Designing a minibinder against a Flavobacterium GreA/GreB C-terminal domain protein

The target is a transcription elongation factor GreA/GreB C-terminal domain-containing protein from Flavobacterium.

Target sequence: MNPIPTLTLNDYTILRDLIKNNTDARIAKEVNQLSSELNRAIIDKTDKPIAETIVQINSNVEVEDIKTGQKLKIKIVLPRESNVKEGKISVFAPLSVALIGFSKNDEVVWEMPAGVKNIKIVEVTN

Starting binder sequence: QNVSEFIFILEIFLEYIQIILLQFDIDIGPSDELYEKFMSMYDRAIKLLILVKEDEEVDEEAEEEVDKLVKEFYKLSDKFEEKLEKYRKQ

Backbone model:
């Protein structure tokens, strides 16, 4: 289970609108997982630099498998901007849900069908 | 031949297939033949991941299967992107 995420007000508002407007039963699990994270999130309403270090919509994120040191670079995007060949990962994807609201050096849990994996956020660029 | 590195590669591959399946649900719709091909690929990758985790070993058959899956993924992804562009331009 991940620690408590911190979201900008802007991202929180956009993500809540996406959840509200997605009624397709086949993505209900992914939508509910994101909603659960938003329900427990701390909302940062300030204009502080910390909003620039938080993984958010349009963040370029580098993650590292803690066991192997292997790295993966992705960009977190809105659902219709998704493109796996360009590394653009929908906010509804399990990996995106694991990362949103966390910062450089945080360790998060990525849940997958074959188990869970601990990954480290190595870099965030907004 | 690091087993943990091979496992991570498979895990990323599965995430990418899952993202494509989600995009089918959002952008294209439920009854597309290409969707079933990605589902089949997902099932094959899951079986391979489970086998490698149980064996704690990567042999030539596992490496060949991943190579085959990756080749199929690129072909199907090209078709998927073409179809997606058509839907997004409407």
């Amino acid at each position: 289970m991940n620690p408590i995420p911190t979201l900008t007000l802007n991202d929180y508002t956009i993500l809540r609108d996406l959840i509200k407007n997605n009624t397709d039963a086949r993505i209900a699990k992914e939508v509910n997982q994101l909603s659960s994270e938003l329900n427990r999130a701390i909302i940062d309403k300030t204009d502080k630099p910390i909003a620039e270090t938080i993984v958010q919509i349009n963040s370029n994120v580098e993650v590292e498998d803690i066991k192997t040191g292997q790295k993966l670079k992705i960009k977190i995007v809105l659902p219709r901007e998704s493109n796996v060949k360009e590394g653009k990962i929908s906010v509804f994807a399990p990996l995106s849900v694991a990362l949103i609201g966390f910062s450089k050096n945080d360790e998060v849990v990525w849940e997958m069908p074959a188990g869970v994996k601990n990954i480290k956020i190595v870099e965030v660029t907004n | 031949q690091n087993v943990s590195e091979f496992i991570f590669i498979l895990e990323i591959f599965l995430e990418y297939i899952q993202i494509i399946l989600l995009q089918f649900d959002i952008d294209i719709g439920p009854s597309d033949e290409l969707y079933e091909k990605f589902m089949s690929m997902y099932d094959r990758a899951i079986k391979l991941l489970i086998l490698v985790k149980e064996d704690e070993e990567v042999d030539e058959e596992a490496e060949e299967e991943v190579d085959k899956l990756v080749k199929e993924f690129y072909k199907l992804s090209d078709k998927f992107e073409e179809k997606l562009e058509k839907y997004r331009k409407q």

Every structure and binding outcome here comes from computational prediction, and none has been measured.

Mutant 1. G29T + E81I sends computed binding far below that of the starting design, our first template. Binder loop residue G29 has no steady target contact, while E81 on helix 3 grazes target N83 and K85. The mutant cannot be placed reliably; lost loop flexibility or lost charge could be responsible.

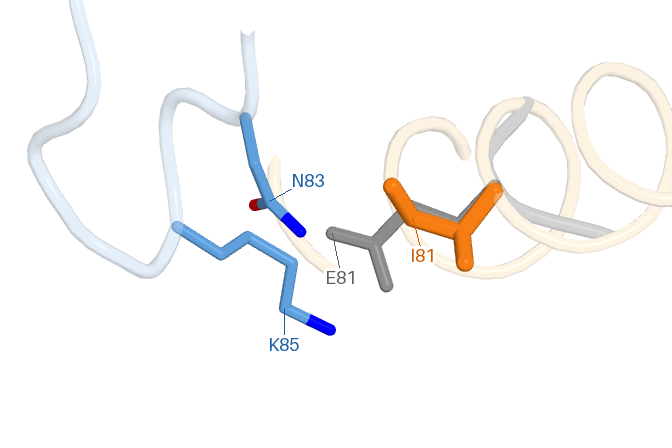
E81I laid onto the earlier pose near N83 and K85, with the old side chain gray, the new one orange and target residues blue. Dashes in these pictures mark polar contacts in a single prediction; a bond that most other predictions lack is treated as absent in the text.

Mutant 2. E15V + I26N makes the modelled interaction much weaker. On binder helix 1, E15 lies against target P94, L95 and W110, hydrogen-bonding to W110 and the L95 backbone, while I26 meets target I27, P79 and F92. Valine cannot make those bonds and asparagine is less hydrophobic, which may explain why no dependable pose emerges.

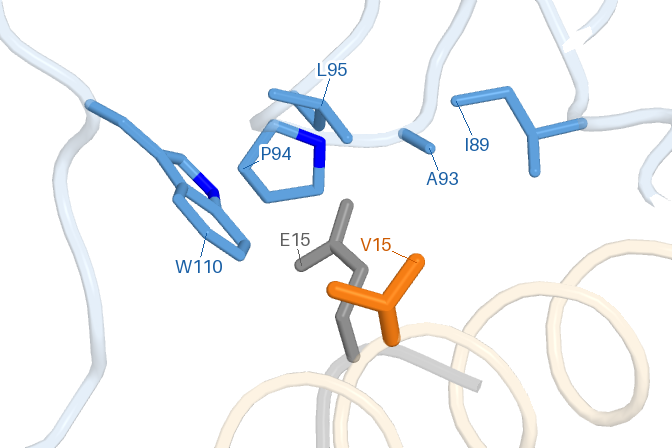
E15V with target P94, L95 and W110.

Mutant 3. With F8Y + Q18W, computed binding drops sharply. Both sit on helix 1: F8 rests against target D65, Q70, W110 and K117, and Q18 against P94. The new pose is uncertain, but the added hydroxyl or the bulky indole may fit poorly.

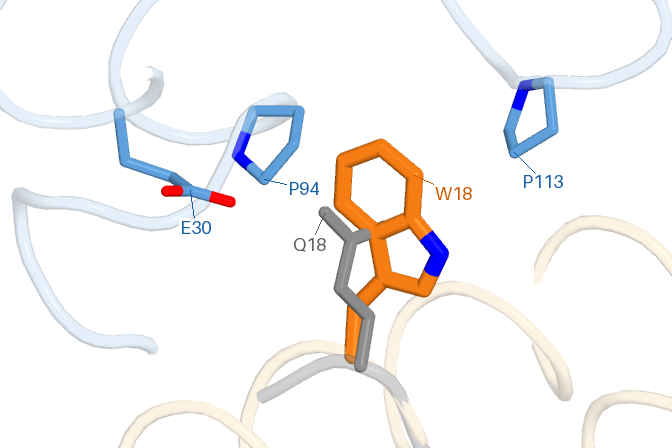
Q18W laid onto the earlier pose, near target E30, P94 and P113.

Mutant 4. F8W + I26E makes the modelled interaction stronger and becomes the template. W8 keeps phenylalanine's partners and adds a hydrogen bond to the target K71 backbone, which its ring NH can donate. E26 gives up isoleucine's hydrophobic contacts and only brushes target P79 and R80. Tryptophan is the likelier source of the gain, though it is not tested alone.

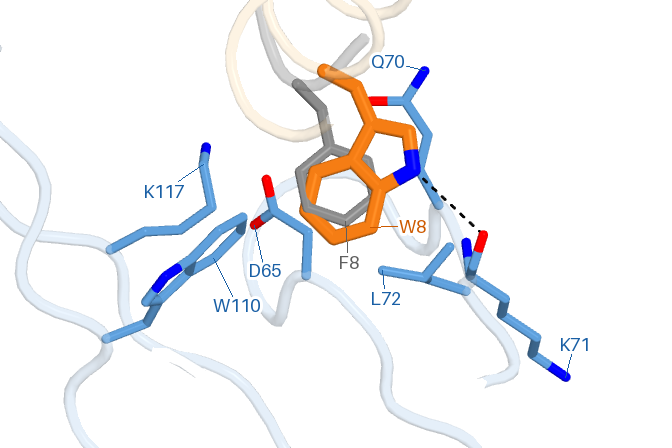
F8W with target D65, Q70, K71, W110 and K117.

Mutant 5. E15R + E81L takes computed binding down steeply. Arginine cannot accept the hydrogen bonds that binder E15 does, and leucine removes the salt bridge E81 now makes with target K85. Either loss could account for the lack of a trustworthy pose.

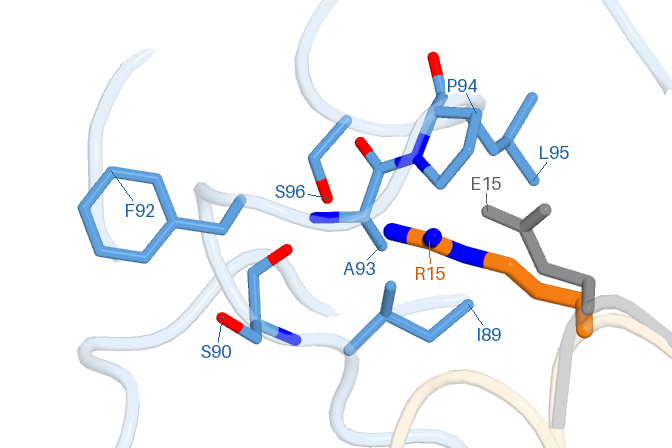
E15R laid onto the earlier pose, near target P94, L95 and S96.

Mutant 6. For W8T + D25T, the modelled interaction is far weaker, with no reliable placement. Threonine is too small to reproduce binder W8's broad contact. At the end of helix 1, D25 forms a salt bridge with target R26 but also sits near the like-charged D24, so neutralizing it could cut either way.

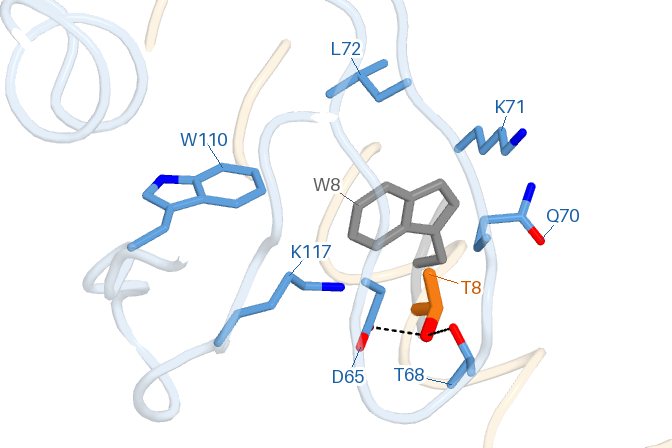
W8T with target Q70, K71, W110 and K117.

Mutant 7. L21V + F73Q brings a large fall in computed binding. On helix 1, V21 loses leucine's faint touch on target R26. On helix 3, F73 covers target V84, which polar Q73 hardly reaches, suggesting that this valine needs a hydrophobic partner. Binder E15 also loses its contact with target P94, and E81 its salt bridge.

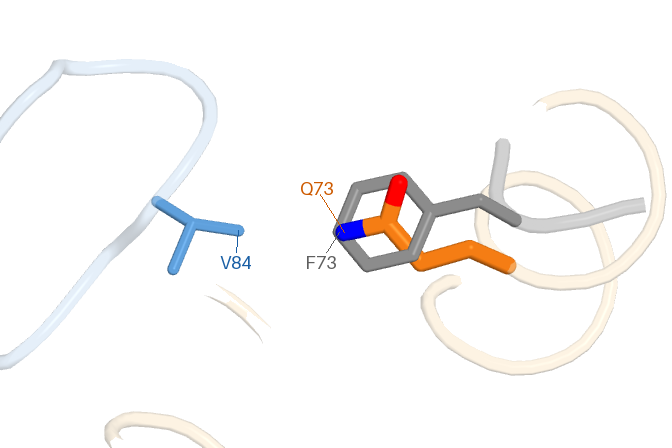
F73Q with target V84.

Mutant 8. Y16L + D25S makes the modelled interaction weaker. Y16 on helix 1 spans target V84 and I89, whereas the shorter leucine reaches only V84. Binder S25 loses the salt bridge to target R26 and scarcely meets it. Both edits thin the interface, so either may contribute.

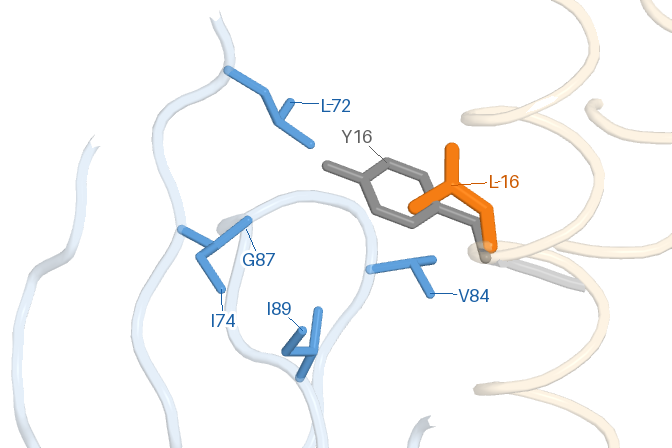
Y16L with target V84 and I89.

Mutant 9. Computed binding goes down heavily with E11D + D78R. E11 on helix 1 lies along target W110 and M112 and pairs with K117, a reach aspartate may lack. On helix 3, arginine replaces D78's salt bridge to target K85 with possible repulsion. No convincing pose is available to check either idea.

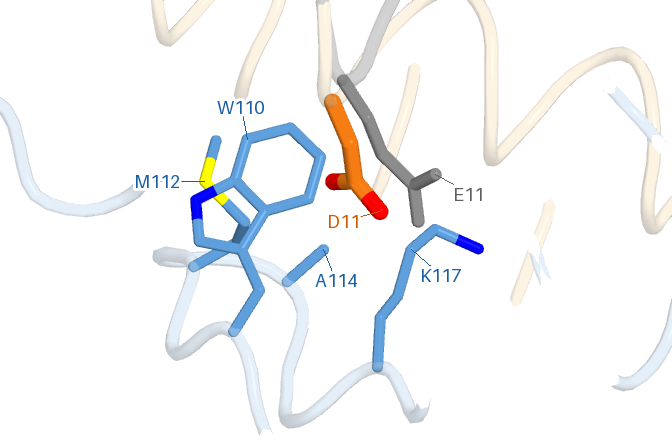
E11D with target W110, M112 and K117.

Mutant 10. E11M + K53E leaves the modelled interaction much weaker and the pose unresolved. Methionine has the length of binder E11 but cannot form its salt bridge with target K117. K53 on helix 2 only skims target A114. Together with mutant 9, this hints that position 11 needs both reach and charge.

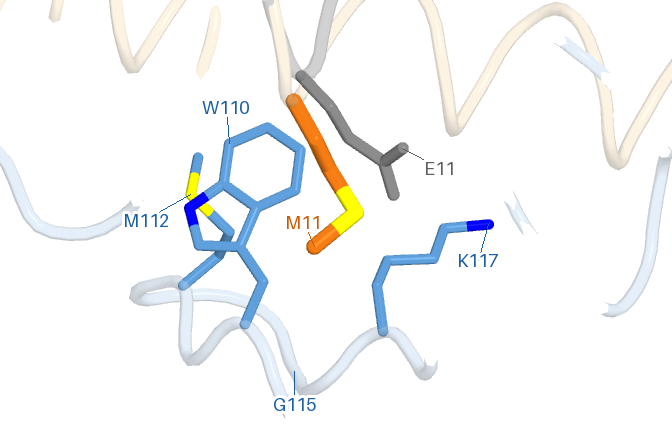
E11M with target W110, M112 and K117.

Mutant 11. With L21M + Y35I, computed binding goes down. Binder position 21 remains marginal to target R26 with either side chain. Y35 on helix 2 hydrogen-bonds to that arginine, which isoleucine's side chain cannot do, making this the more plausible cost.

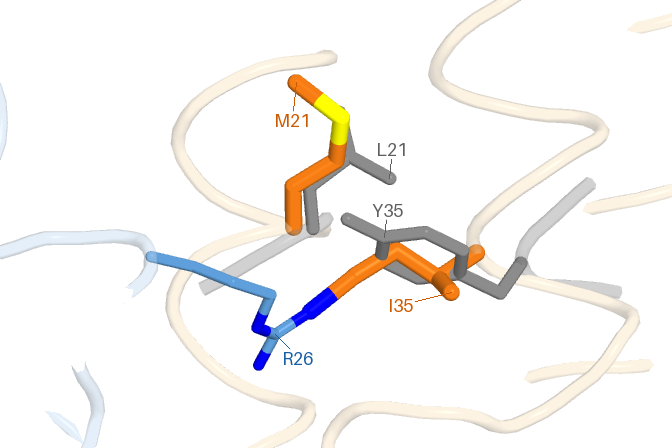
Y35I and L21M with target R26.

Mutant 12. E5D + Y16I weakens the modelled interaction greatly, and no credible pose remains. E5, early in helix 1, makes only glancing contact with target Q70. Isoleucine at binder position 16 probably cannot span target V84 and I89 as tyrosine does, echoing the earlier leucine.

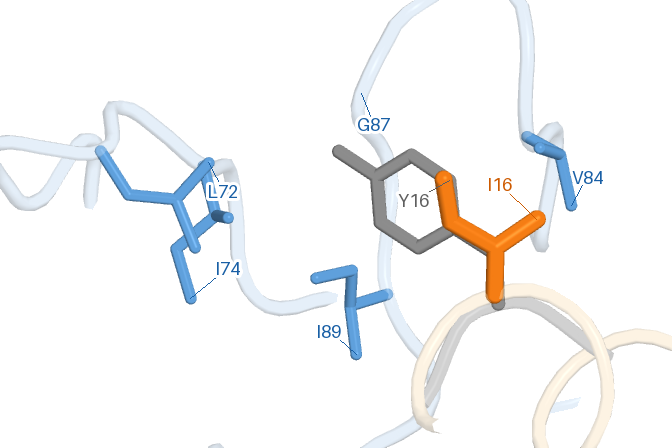
Y16I with target V84 and I89.

Mutant 13. W8F + Y16L produces a steep decline in computed binding, with no secure placement. Phenylalanine cannot hydrogen-bond to the target K71 backbone, and leucine previously fell short of target I89. Each appeared in an earlier complex that held together, so their costs may compound here.

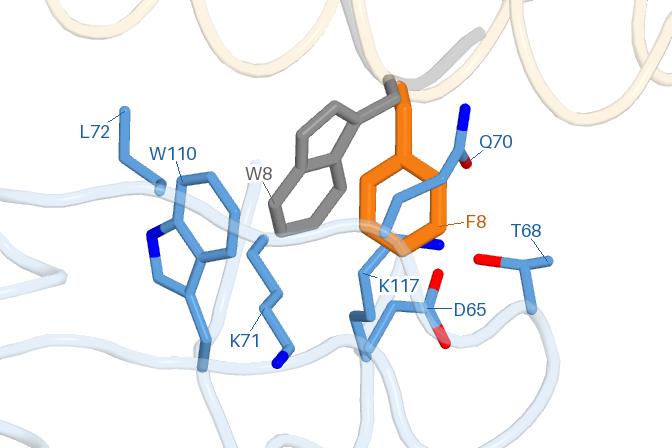
W8F laid onto the earlier pose, near target K71, W110 and K117.

Mutant 14. With E26M + I46L, computed binding goes up, and this becomes the template. Binder M26 recovers the contacts with target I27, P79 and F92 that glutamate had lost, as suits a flexible nonpolar chain on a hydrophobic patch. On helix 2, L46 meets target P113 just as isoleucine did, so methionine probably matters more. Binder Y74 also gains contact with target K85.

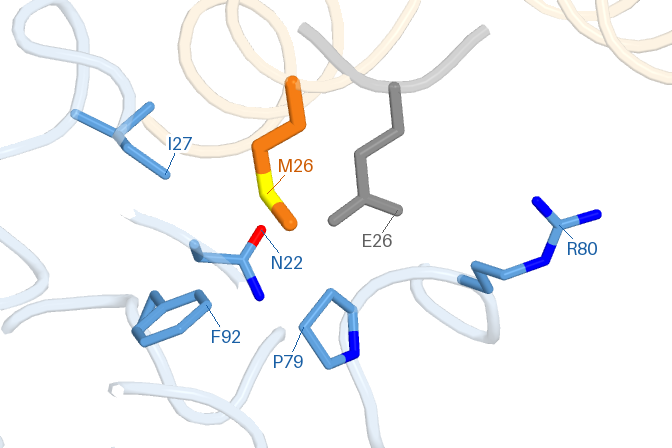
E26M with target I27, P79 and F92.

Mutant 15. W8D + K53V makes the modelled interaction far weaker. Aspartate replaces the binder's large ring with a small acid near target D65, inviting repulsion. Valine removes the hydrogen bond K53 now makes to the target A114 backbone. The pose is too uncertain to separate these effects.

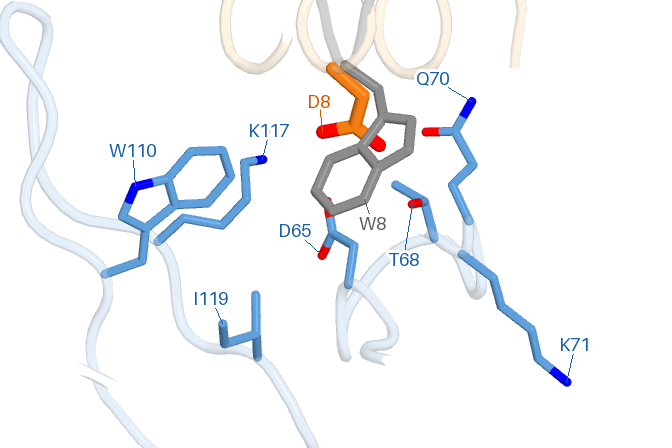
W8D laid onto the earlier pose, near target D65, K71 and W110.

Mutant 16. Computed binding falls a long way with W8L + Y74E, which yields no dependable complex. Leucine is hydrophobic but lacks binder W8's flat face and hydrogen-bond donor. On helix 3, glutamate removes the ring lying against target K85, and any new charge attraction apparently fails to compensate for the losses.

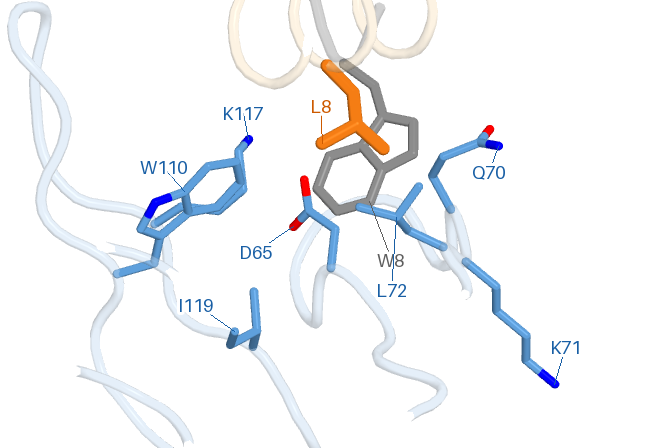
W8L with target K71, L72, W110 and K117.

Mutant 17. D25T + P30A strengthens the modelled interaction and is carried forward as the template. Binder T25 nestles against target D24, R26 and I27 without bringing a second acid near D24, while loop residue A30 retains little of proline's contact with R26. Binder Q18 gains a hydrogen bond to target E30, and Q23 one to the S82 backbone. Neither edit is isolated, but this result suggests that W8T drove the loss in mutant 6.

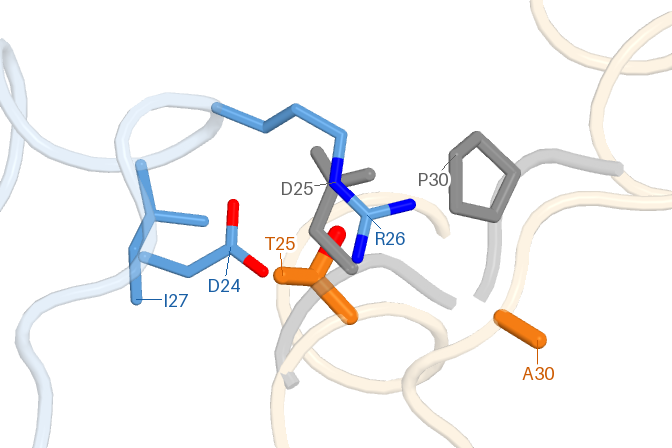
D25T and P30A with target D24, R26 and I27.

Mutant 18. S4D + E15F sends computed binding sharply down. Position 4 on helix 1 touches target T68 before and after. Binder F15 contacts target I89, L95 and W110 but loses P94 and both of glutamate's hydrogen bonds. Nonpolar contact seems a poor substitute for those bonds.

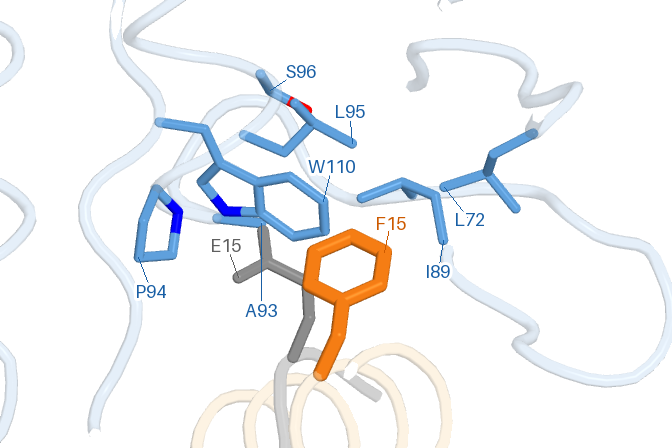
E15F with target I89, P94, L95 and W110.

Mutant 19. With E15F + I17L, the modelled interaction is again much weaker. Position 17 on helix 1 has no steady target contact either way. Binder F15 now also reaches target L72 but still lacks the hydrogen bonds, and W8 loses its bond to target K71. Two large losses sharing E15F point to that edit.

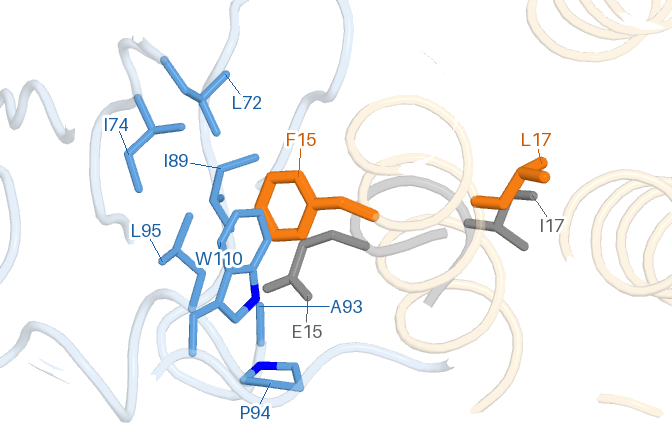
E15F and I17L with target L72, I89, L95 and W110.

The best design is mutant 17, carrying F8W + D25T + I26M + P30A + I46L relative to the start. Its predicted binding is far stronger than the starting design's, and its interface is modelled with confidence.

Final binder sequence: QNVSEFIWILEIFLEYIQIILLQFTMDIGASDELYEKFMSMYDRALKLLILVKEDEEVDEEAEEEVDKLVKEFYKLSDKFEEKLEKYRKQ

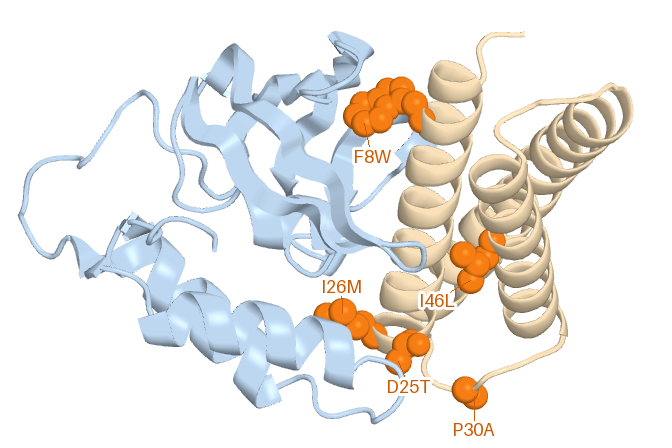
The final complex, with the target pale blue, the binder pale orange and side chains that differ from the start as orange spheres.

The predictions favor an interface carried by binder helix 1, although paired edits make each preference an inference. They favor tryptophan at position 8, lying against target W110 and bonding to the K71 backbone. Glutamate suits position 11, opposite target K117, and position 15, where it bonds to target L95 and W110. Binder Y16, I19, I20 and F73 provide hydrophobic cover for target V84. A nonpolar chain such as methionine suits position 26, against target I27, P79 and F92, with neutral threonine beside it at 25.

Supporting contacts come from binder L46 against target P113 and from the acids D78 and E81 opposite target K85. The predictions argue against shrinking the binder's aromatic residues at 8, 16 and 73, removing the acids that face target lysines, and above all trading E15's hydrogen bonds for hydrophobic bulk.